# Redesigning a minibinder for a DUF2249 protein

The target, a DUF2249 domain-containing protein from Pseudomonadota: MSNAASVIDVRTIAPFERHARIFGQLDALAAGQSLQIVNDHDPVPLHMQLEGRAPGQFQWTYLRSGPDLWQIEITKKATAQAEDSCCSGGACCG

The starting binder, 69 residues long: GPPPIELPPSMANAAEMAEFLAYDYVNNGLSEKRMRSMFAYFIRHYSEEERKLAFAYLDQLVEEYKELQ

This is the structural model for those sequences.
């Protein structure tokens, strides 16, 4: 079974098409599948939108962190997870 | 019509936030008030001239996206 990630180079896509391409592909990901974003800057708005729309459902990984080329891998998780990973006075830390 | 507004590379994140918010306003039921207040907050640390330009870009996107629904 192929786990090859789709790649979207945002630098080559018109702004209107970016939203549809990115979120359309994110919506189509099955668990364990990934989408890669190539950009000329840290895509902070995309990250914020993803966290607001689908908290804990995707893993965000920087494959390349600038300064002139940014590459992010977004992986659909098998189970949605909250980003609350550690609690004081509780049993979870890690 | 009027010349297209383009944001400089130093404002790339403002441009992308405008693109996402305008899209959500036109397609996903985000209210205009919320779109504008969220955008104002996102660009709050930009200079006055940069904020003015960013809002002009946002308004242009809204009109363009209404035509592309």

The target's site spans a helical patch around Pro15, Phe16, Arg18 and His19, a loop from His41 to Pro43, and a second helical stretch from Val44 to Gln49. The binder covers it mainly with helix 1, assisted by helices 2 and 3. All structures and outcomes here are model predictions rather than experimental results.

## Trial 1: N13T and E16R

Both substitutions sit in binder helix 1. Asn13 hydrogen-bonds to the backbone of target Asp42 and Val44, while Glu16 hydrogen-bonds to target His41. Both rest against the target's Pro45.

Together, the changes sharply weaken predicted affinity, and no reliable pose emerges. Threonine may be too short to reach the backbone, and arginine reverses a charge beside the target's histidine, but the two effects cannot be separated.

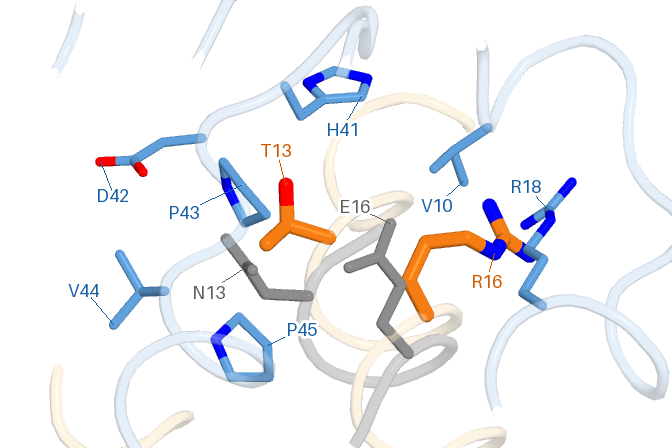
N13T and E16R near target His41, Asp42 and Pro45, with old side chains in gray, new ones in orange and target residues in blue. Here and below, any dashes link polar atoms that lie close in one sampled model; some don't hold up in repeat predictions, and the text doesn't count them.

## Trial 2: E16I and F42L

Binder Glu16, the partner of target His41, becomes isoleucine. In helix 2, Phe42, which touches target Val44, Pro45 and Met48, becomes leucine.

This variant probably binds much less strongly, and the model cannot place it with confidence. Isoleucine has no side-chain hydrogen bonds to offer and leucine covers less surface than phenylalanine, so either could be responsible.

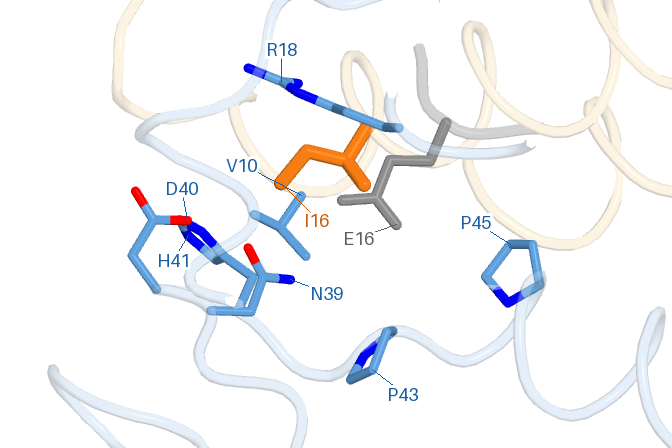
E16I beside target His41, Pro43 and Pro45.

## Trial 3: M17V and Y23Q

In binder helix 1, Met17 lies against target Pro45 and Met48, and Tyr23 against target Phe16 and His19. They become valine and glutamine.

The resulting sequence is predicted to bind far more loosely, with no dependable pose. Shortening one side chain and removing the other's ring plausibly costs packing on both target helices.

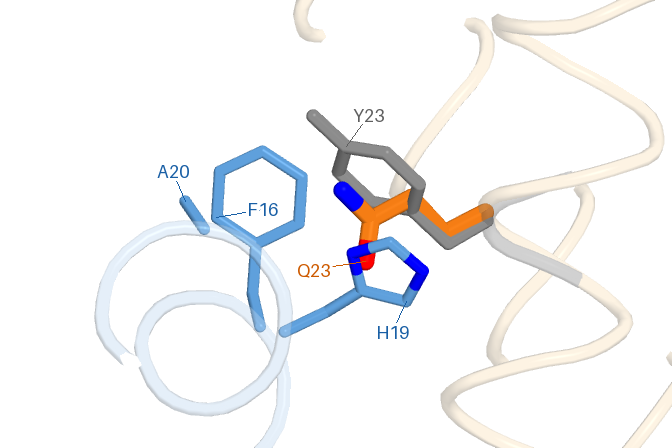
Y23Q overlaid on the earlier design's pose, near target Phe16, His19 and Ala20.

## Trial 4: D24T

The binder's Asp24, further along helix 1, only grazes target His19 and Gln49.

Swapping in threonine is expected to make a stronger binder, and this becomes the current lead. Thr24 has no lasting target contact, and binder Phe20 loses its packing against target Pro45 and Leu46. The contacts do not explain the gain.

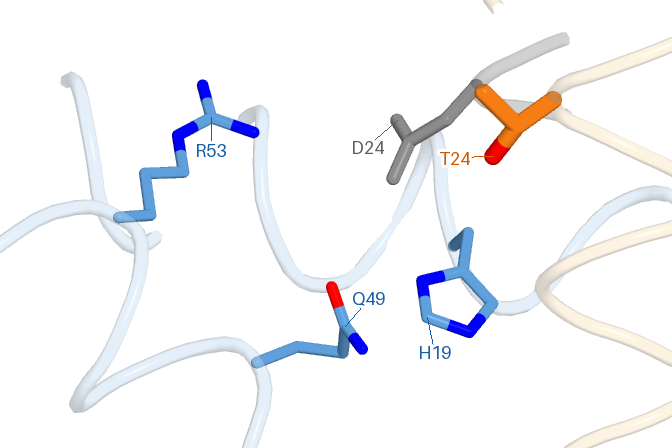
D24T near target His19, Gln49 and Arg53.

## Trial 5: E67K

This substitution reverses the charge of Glu67 in binder helix 3, which has no consistent contact with the target.

According to the structural model, E67K decreases binding, so the current lead stays. Lys67 also makes no regular contact, but binder Tyr23 loses target Phe16, and binder Glu16 loses a hydrogen bond it had been making to the backbone of target Leu46. The effect appears indirect, and its cause is unclear.

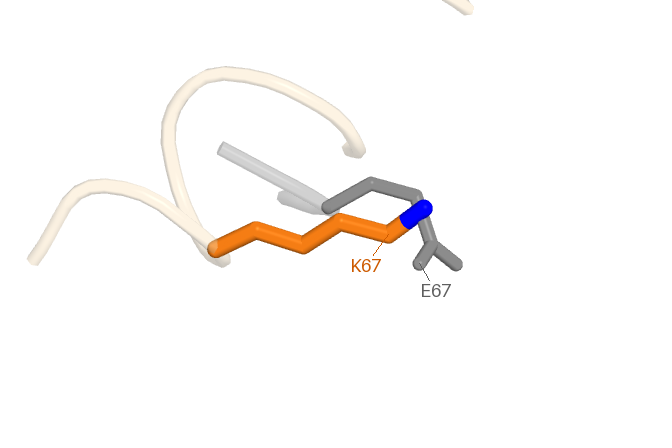
E67K, with no target residue close enough to be drawn.

## Trial 6: E16Q

In the current lead, binder Glu16 hydrogen-bonds to target His41 and the Leu46 backbone, and touches Pro43 and Pro45. Glutamine keeps its shape but removes its charge.

Given E16Q, the binder will likely bind much worse, and its placement becomes uncertain. The carboxylate itself seems to matter: both its oxygens accept hydrogen bonds, whereas an amide replaces one with a donor.

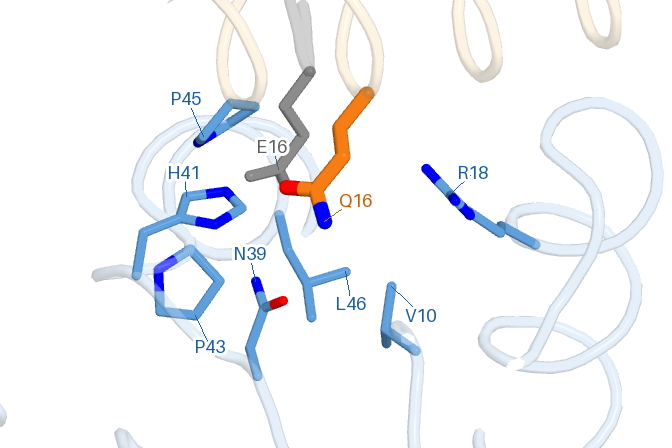
E16Q near target His41, Pro43, Pro45 and Leu46.

## Trial 7: N13Q and N28L

Binder Asn13 now hydrogen-bonds to the backbone of target Val44 and touches Val44 and Pro45. Asn28, also in helix 1, has no persistent target contact. They become glutamine and leucine.

The pair improves predicted affinity and joins the current lead. Gln13 keeps the packing but bonds to the backbone of target Asp42, while Leu28 just brushes target His19. Binder Phe20 also regains target Pro45 and Leu46. The longer amide may suit the loop better, though neither substitution is tested alone.

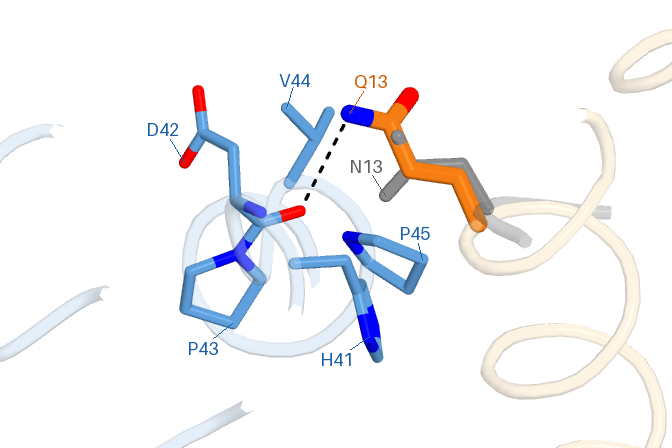
N13Q beside target Asp42, Val44 and Pro45.

## Trial 8: F42L

Binder Phe42, currently resting on target Pro45 and Met48, becomes leucine with no accompanying change.

The F42L variant probably binds far less strongly, and no trustworthy pose is found. Proline and methionine both pack well against aromatic rings, and leucine presumably cannot supply the same broad face. This substitution could by itself account for the loss in trial 2.

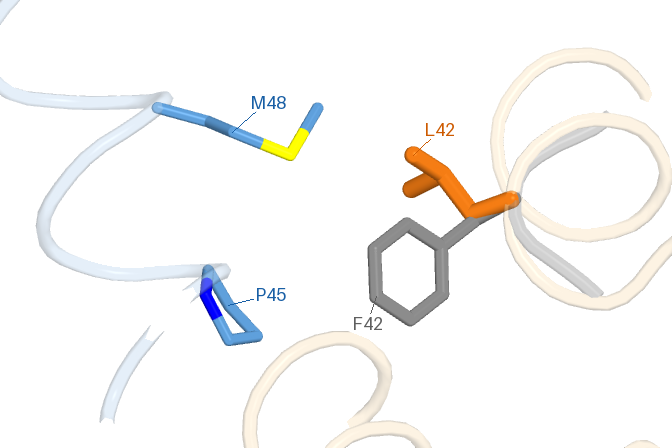
F42L overlaid on the earlier design's pose, next to target Pro45 and Met48.

## Trial 9: E16D

Aspartate keeps the charge of binder Glu16, which bridges target His41 and the Leu46 backbone, but is one carbon shorter.

The sequence containing E16D is computed to bind much more loosely. Asp16 still hydrogen-bonds to target His41 but misses the Leu46 backbone and Pro43. Binder Gln13 and Phe20 lose packing around target Pro45, and new helix 3 contacts with target Pro15 and Phe16 do not compensate. Together with E16Q, this suggests the position needs both charge and reach.

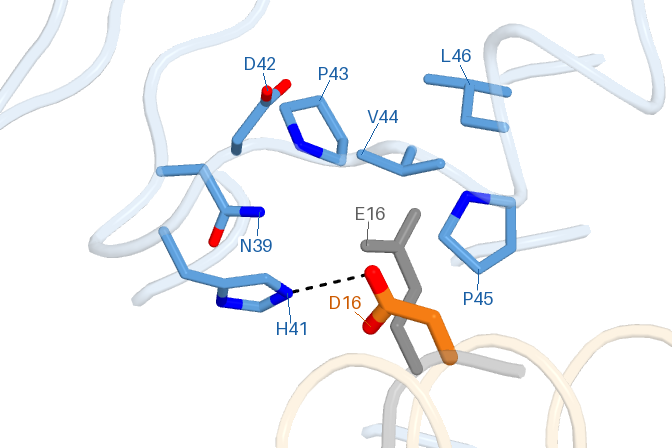
E16D near target His41, Pro43, Pro45 and Leu46.

## Trial 10: Y65F

Tyr65, in binder helix 3, leans on target Phe16. The substitution removes only its hydroxyl.

Swapping in phenylalanine should leave a stronger binder, by the model's estimate, and it is carried forward. Phe65 touches both Pro15 and Phe16 of the target, and binder Glu19 adds packing against target Arg18. A fully nonpolar ring probably settles more easily on this hydrophobic patch.

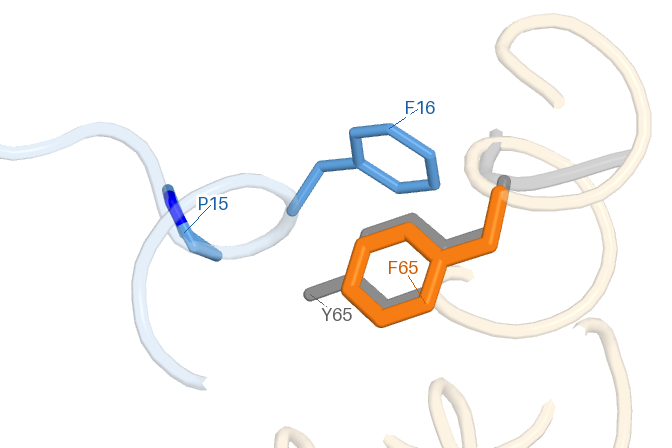
Y65F beside target Pro15 and Phe16.

## Trial 11: F20H and T24E

Binder Phe20 contacts target His19, Pro45, Leu46 and Gln49, while Thr24, one helical turn away, only skims target His19. They become histidine and glutamate.

According to the model, the pair increases binding, giving a new current lead. His20 gives up target Pro45 and Leu46 but hydrogen-bonds to His19 and Gln49. Glu24 lies against target His19 and also bonds to Gln49, and binder Tyr23 picks up target Ala20. Satisfying the two polar target residues seems to outweigh the lost hydrophobic contact, although the credit is shared.

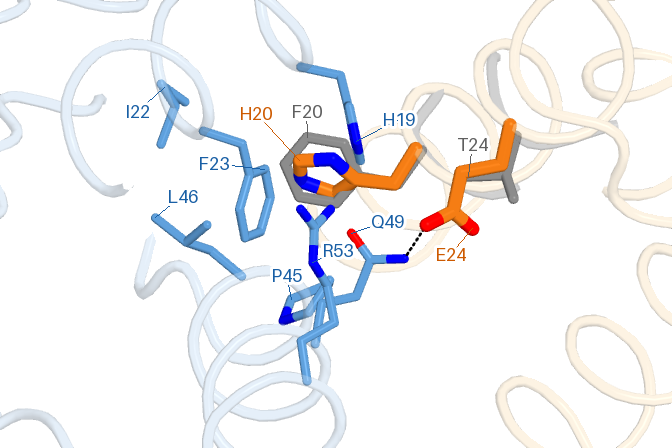
F20H and T24E near target His19, Pro45, Leu46 and Gln49.

## Trial 12: E24P and F42N

Proline replaces binder Glu24, which engages target His19 and Gln49. Asparagine replaces binder Phe42, which covers target Pro45 and Met48.

With both changes, the binder will likely bind far worse, and the model settles on no convincing pose. Proline tends to disrupt helices, and asparagine puts a small polar group against a nonpolar surface. Either might be enough.

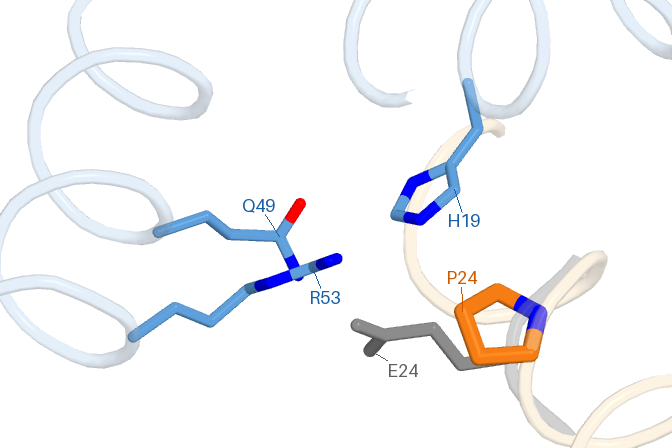
E24P overlaid on the earlier design's pose, near target His19, Gln49 and Arg53.

## Trial 13: E24D

Binder Glu24, which rests on target His19 and hydrogen-bonds to Gln49, reverts to the original aspartate.

E24D weakens predicted affinity and is dropped. Asp24 keeps the bond to target Gln49 but loses His19. Binder His20 gains target Pro45 and Leu46, while binder Glu19 and Phe65 lose packing on target Arg18 and Pro15, respectively. Glutamate's extra length probably lets it serve both partners at once.

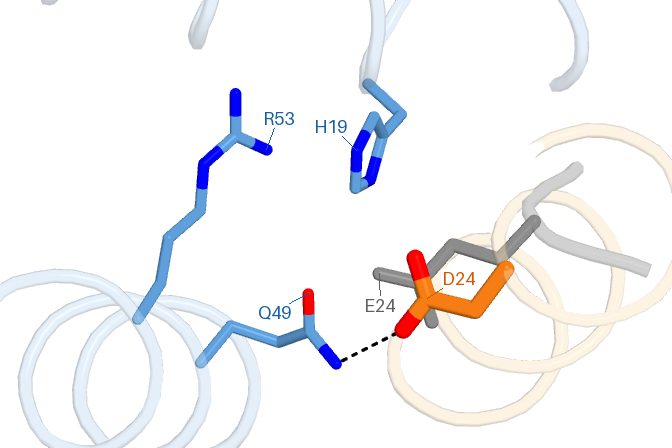
E24D near target His19, Gln49 and Arg53.

## Trial 14: Q13E and F42A

Binder Gln13, hydrogen-bonded to the backbone of target Asp42, becomes glutamate. Binder Phe42, over target Pro45 and Met48, becomes alanine.

This variant probably binds much less strongly, and its pose is unresolved. Glutamate cannot donate a hydrogen bond as the amide can, and it brings negative charge near the target's aspartate. Still, losing the ring was costly by itself in trial 8, so Q13E cannot be judged separately.

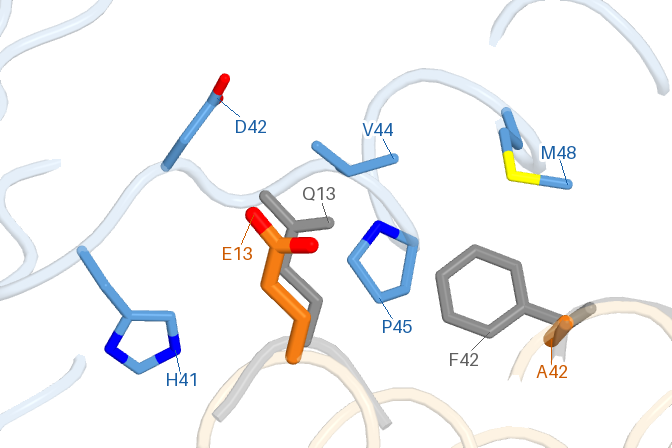
Q13E and F42A near target Asp42, Val44, Pro45 and Met48.

## Trial 15: E19K

Glu19, in binder helix 1, forms a salt bridge with target Arg18 and touches target Pro15. Lysine reverses its charge.

The sequence containing E19K is predicted to bind far more loosely, with no credible placement on the target. The likely reason is that an attractive ion pair gives way to two positive charges facing each other.

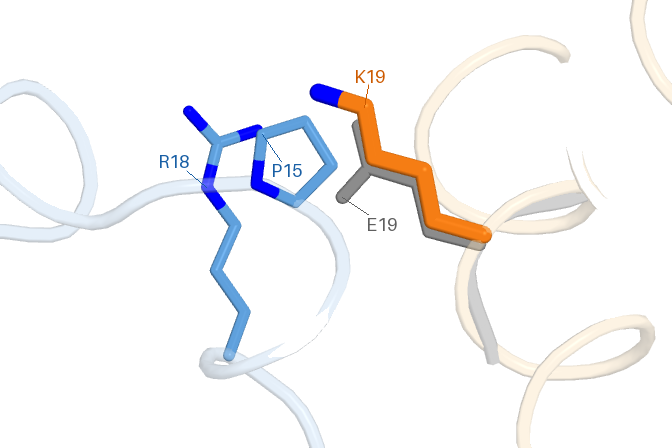
E19K overlaid on the earlier design's pose, beside target Pro15 and Arg18.

## Trial 16: Q13Y and M17F

Binder Gln13 bonds to the backbone of target Asp42 and touches Val44 and Pro45, while binder Met17 touches target Pro45. Both become aromatic, as tyrosine and phenylalanine.

Swapping in the two rings is expected to make a weaker binder, so the current lead stands. Tyr13 spreads over target His41, Asp42, Val44 and Pro45 without the backbone hydrogen bond. Phe17 adds target Gln49, but binder Phe42 loses target Pro45. The extra bulk may displace more useful interactions.

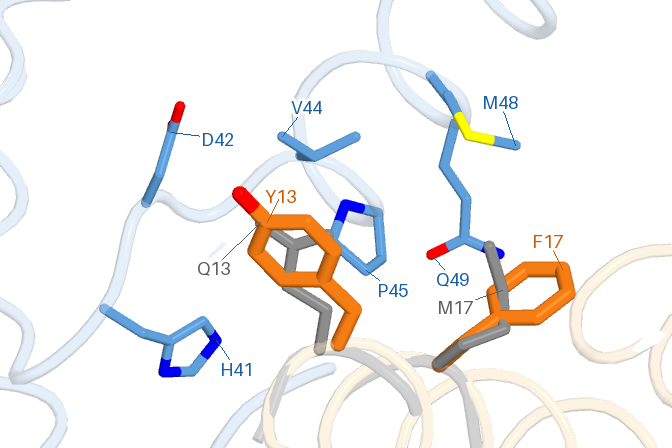
Q13Y and M17F near target His41, Asp42, Pro45 and Gln49.

## The final design

The best design overall comes from trial 11. It carries N13Q, F20H, D24E, N28L and Y65F relative to the start, and is predicted to bind far better, with a confidently modelled interface.

Its sequence: GPPPIELPPSMAQAAEMAEHLAYEYVNLGLSEKRMRSMFAYFIRHYSEEERKLAFAYLDQLVEEFKELQ

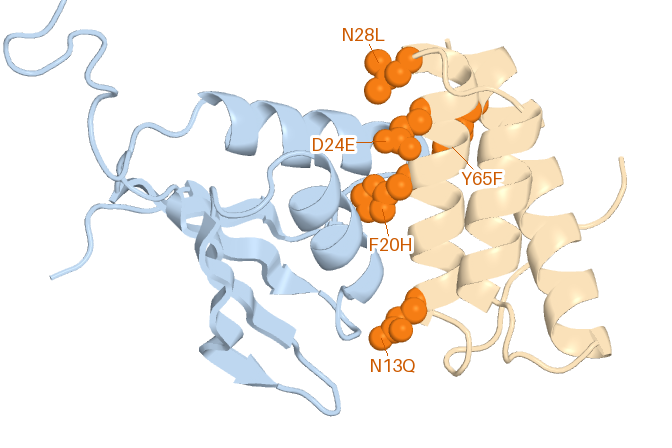
The final complex, with the target in pale blue, the binder in pale orange and side chains that differ from the start as orange spheres.

## What this target wants from a binder

The predictions favor two glutamates in binder helix 1: Glu16 to span target His41 and the Leu46 backbone, and Glu19 to pair with target Arg18. They also favor polar partners for target His19 and Gln49, supplied jointly by binder His20 and Glu24, and an amide at binder position 13 facing the loop backbone. Gln13 arrived with Leu28, so their separate contributions are unknown.

Nonpolar patches appear to want aromatic rings, with binder Phe42 on target Pro45 and Met48, and binder Phe65 on target Pro15 and Phe16. Binder Met17 and Tyr23 add packing but were never changed alone, and the contacts from Ala12 and Leu68 remain untested.

On the binder, the predictions argue against shortening or neutralizing Glu16, shortening Glu24, putting lysine at 19 or 67, shrinking Phe42, and placing rings at both 13 and 17.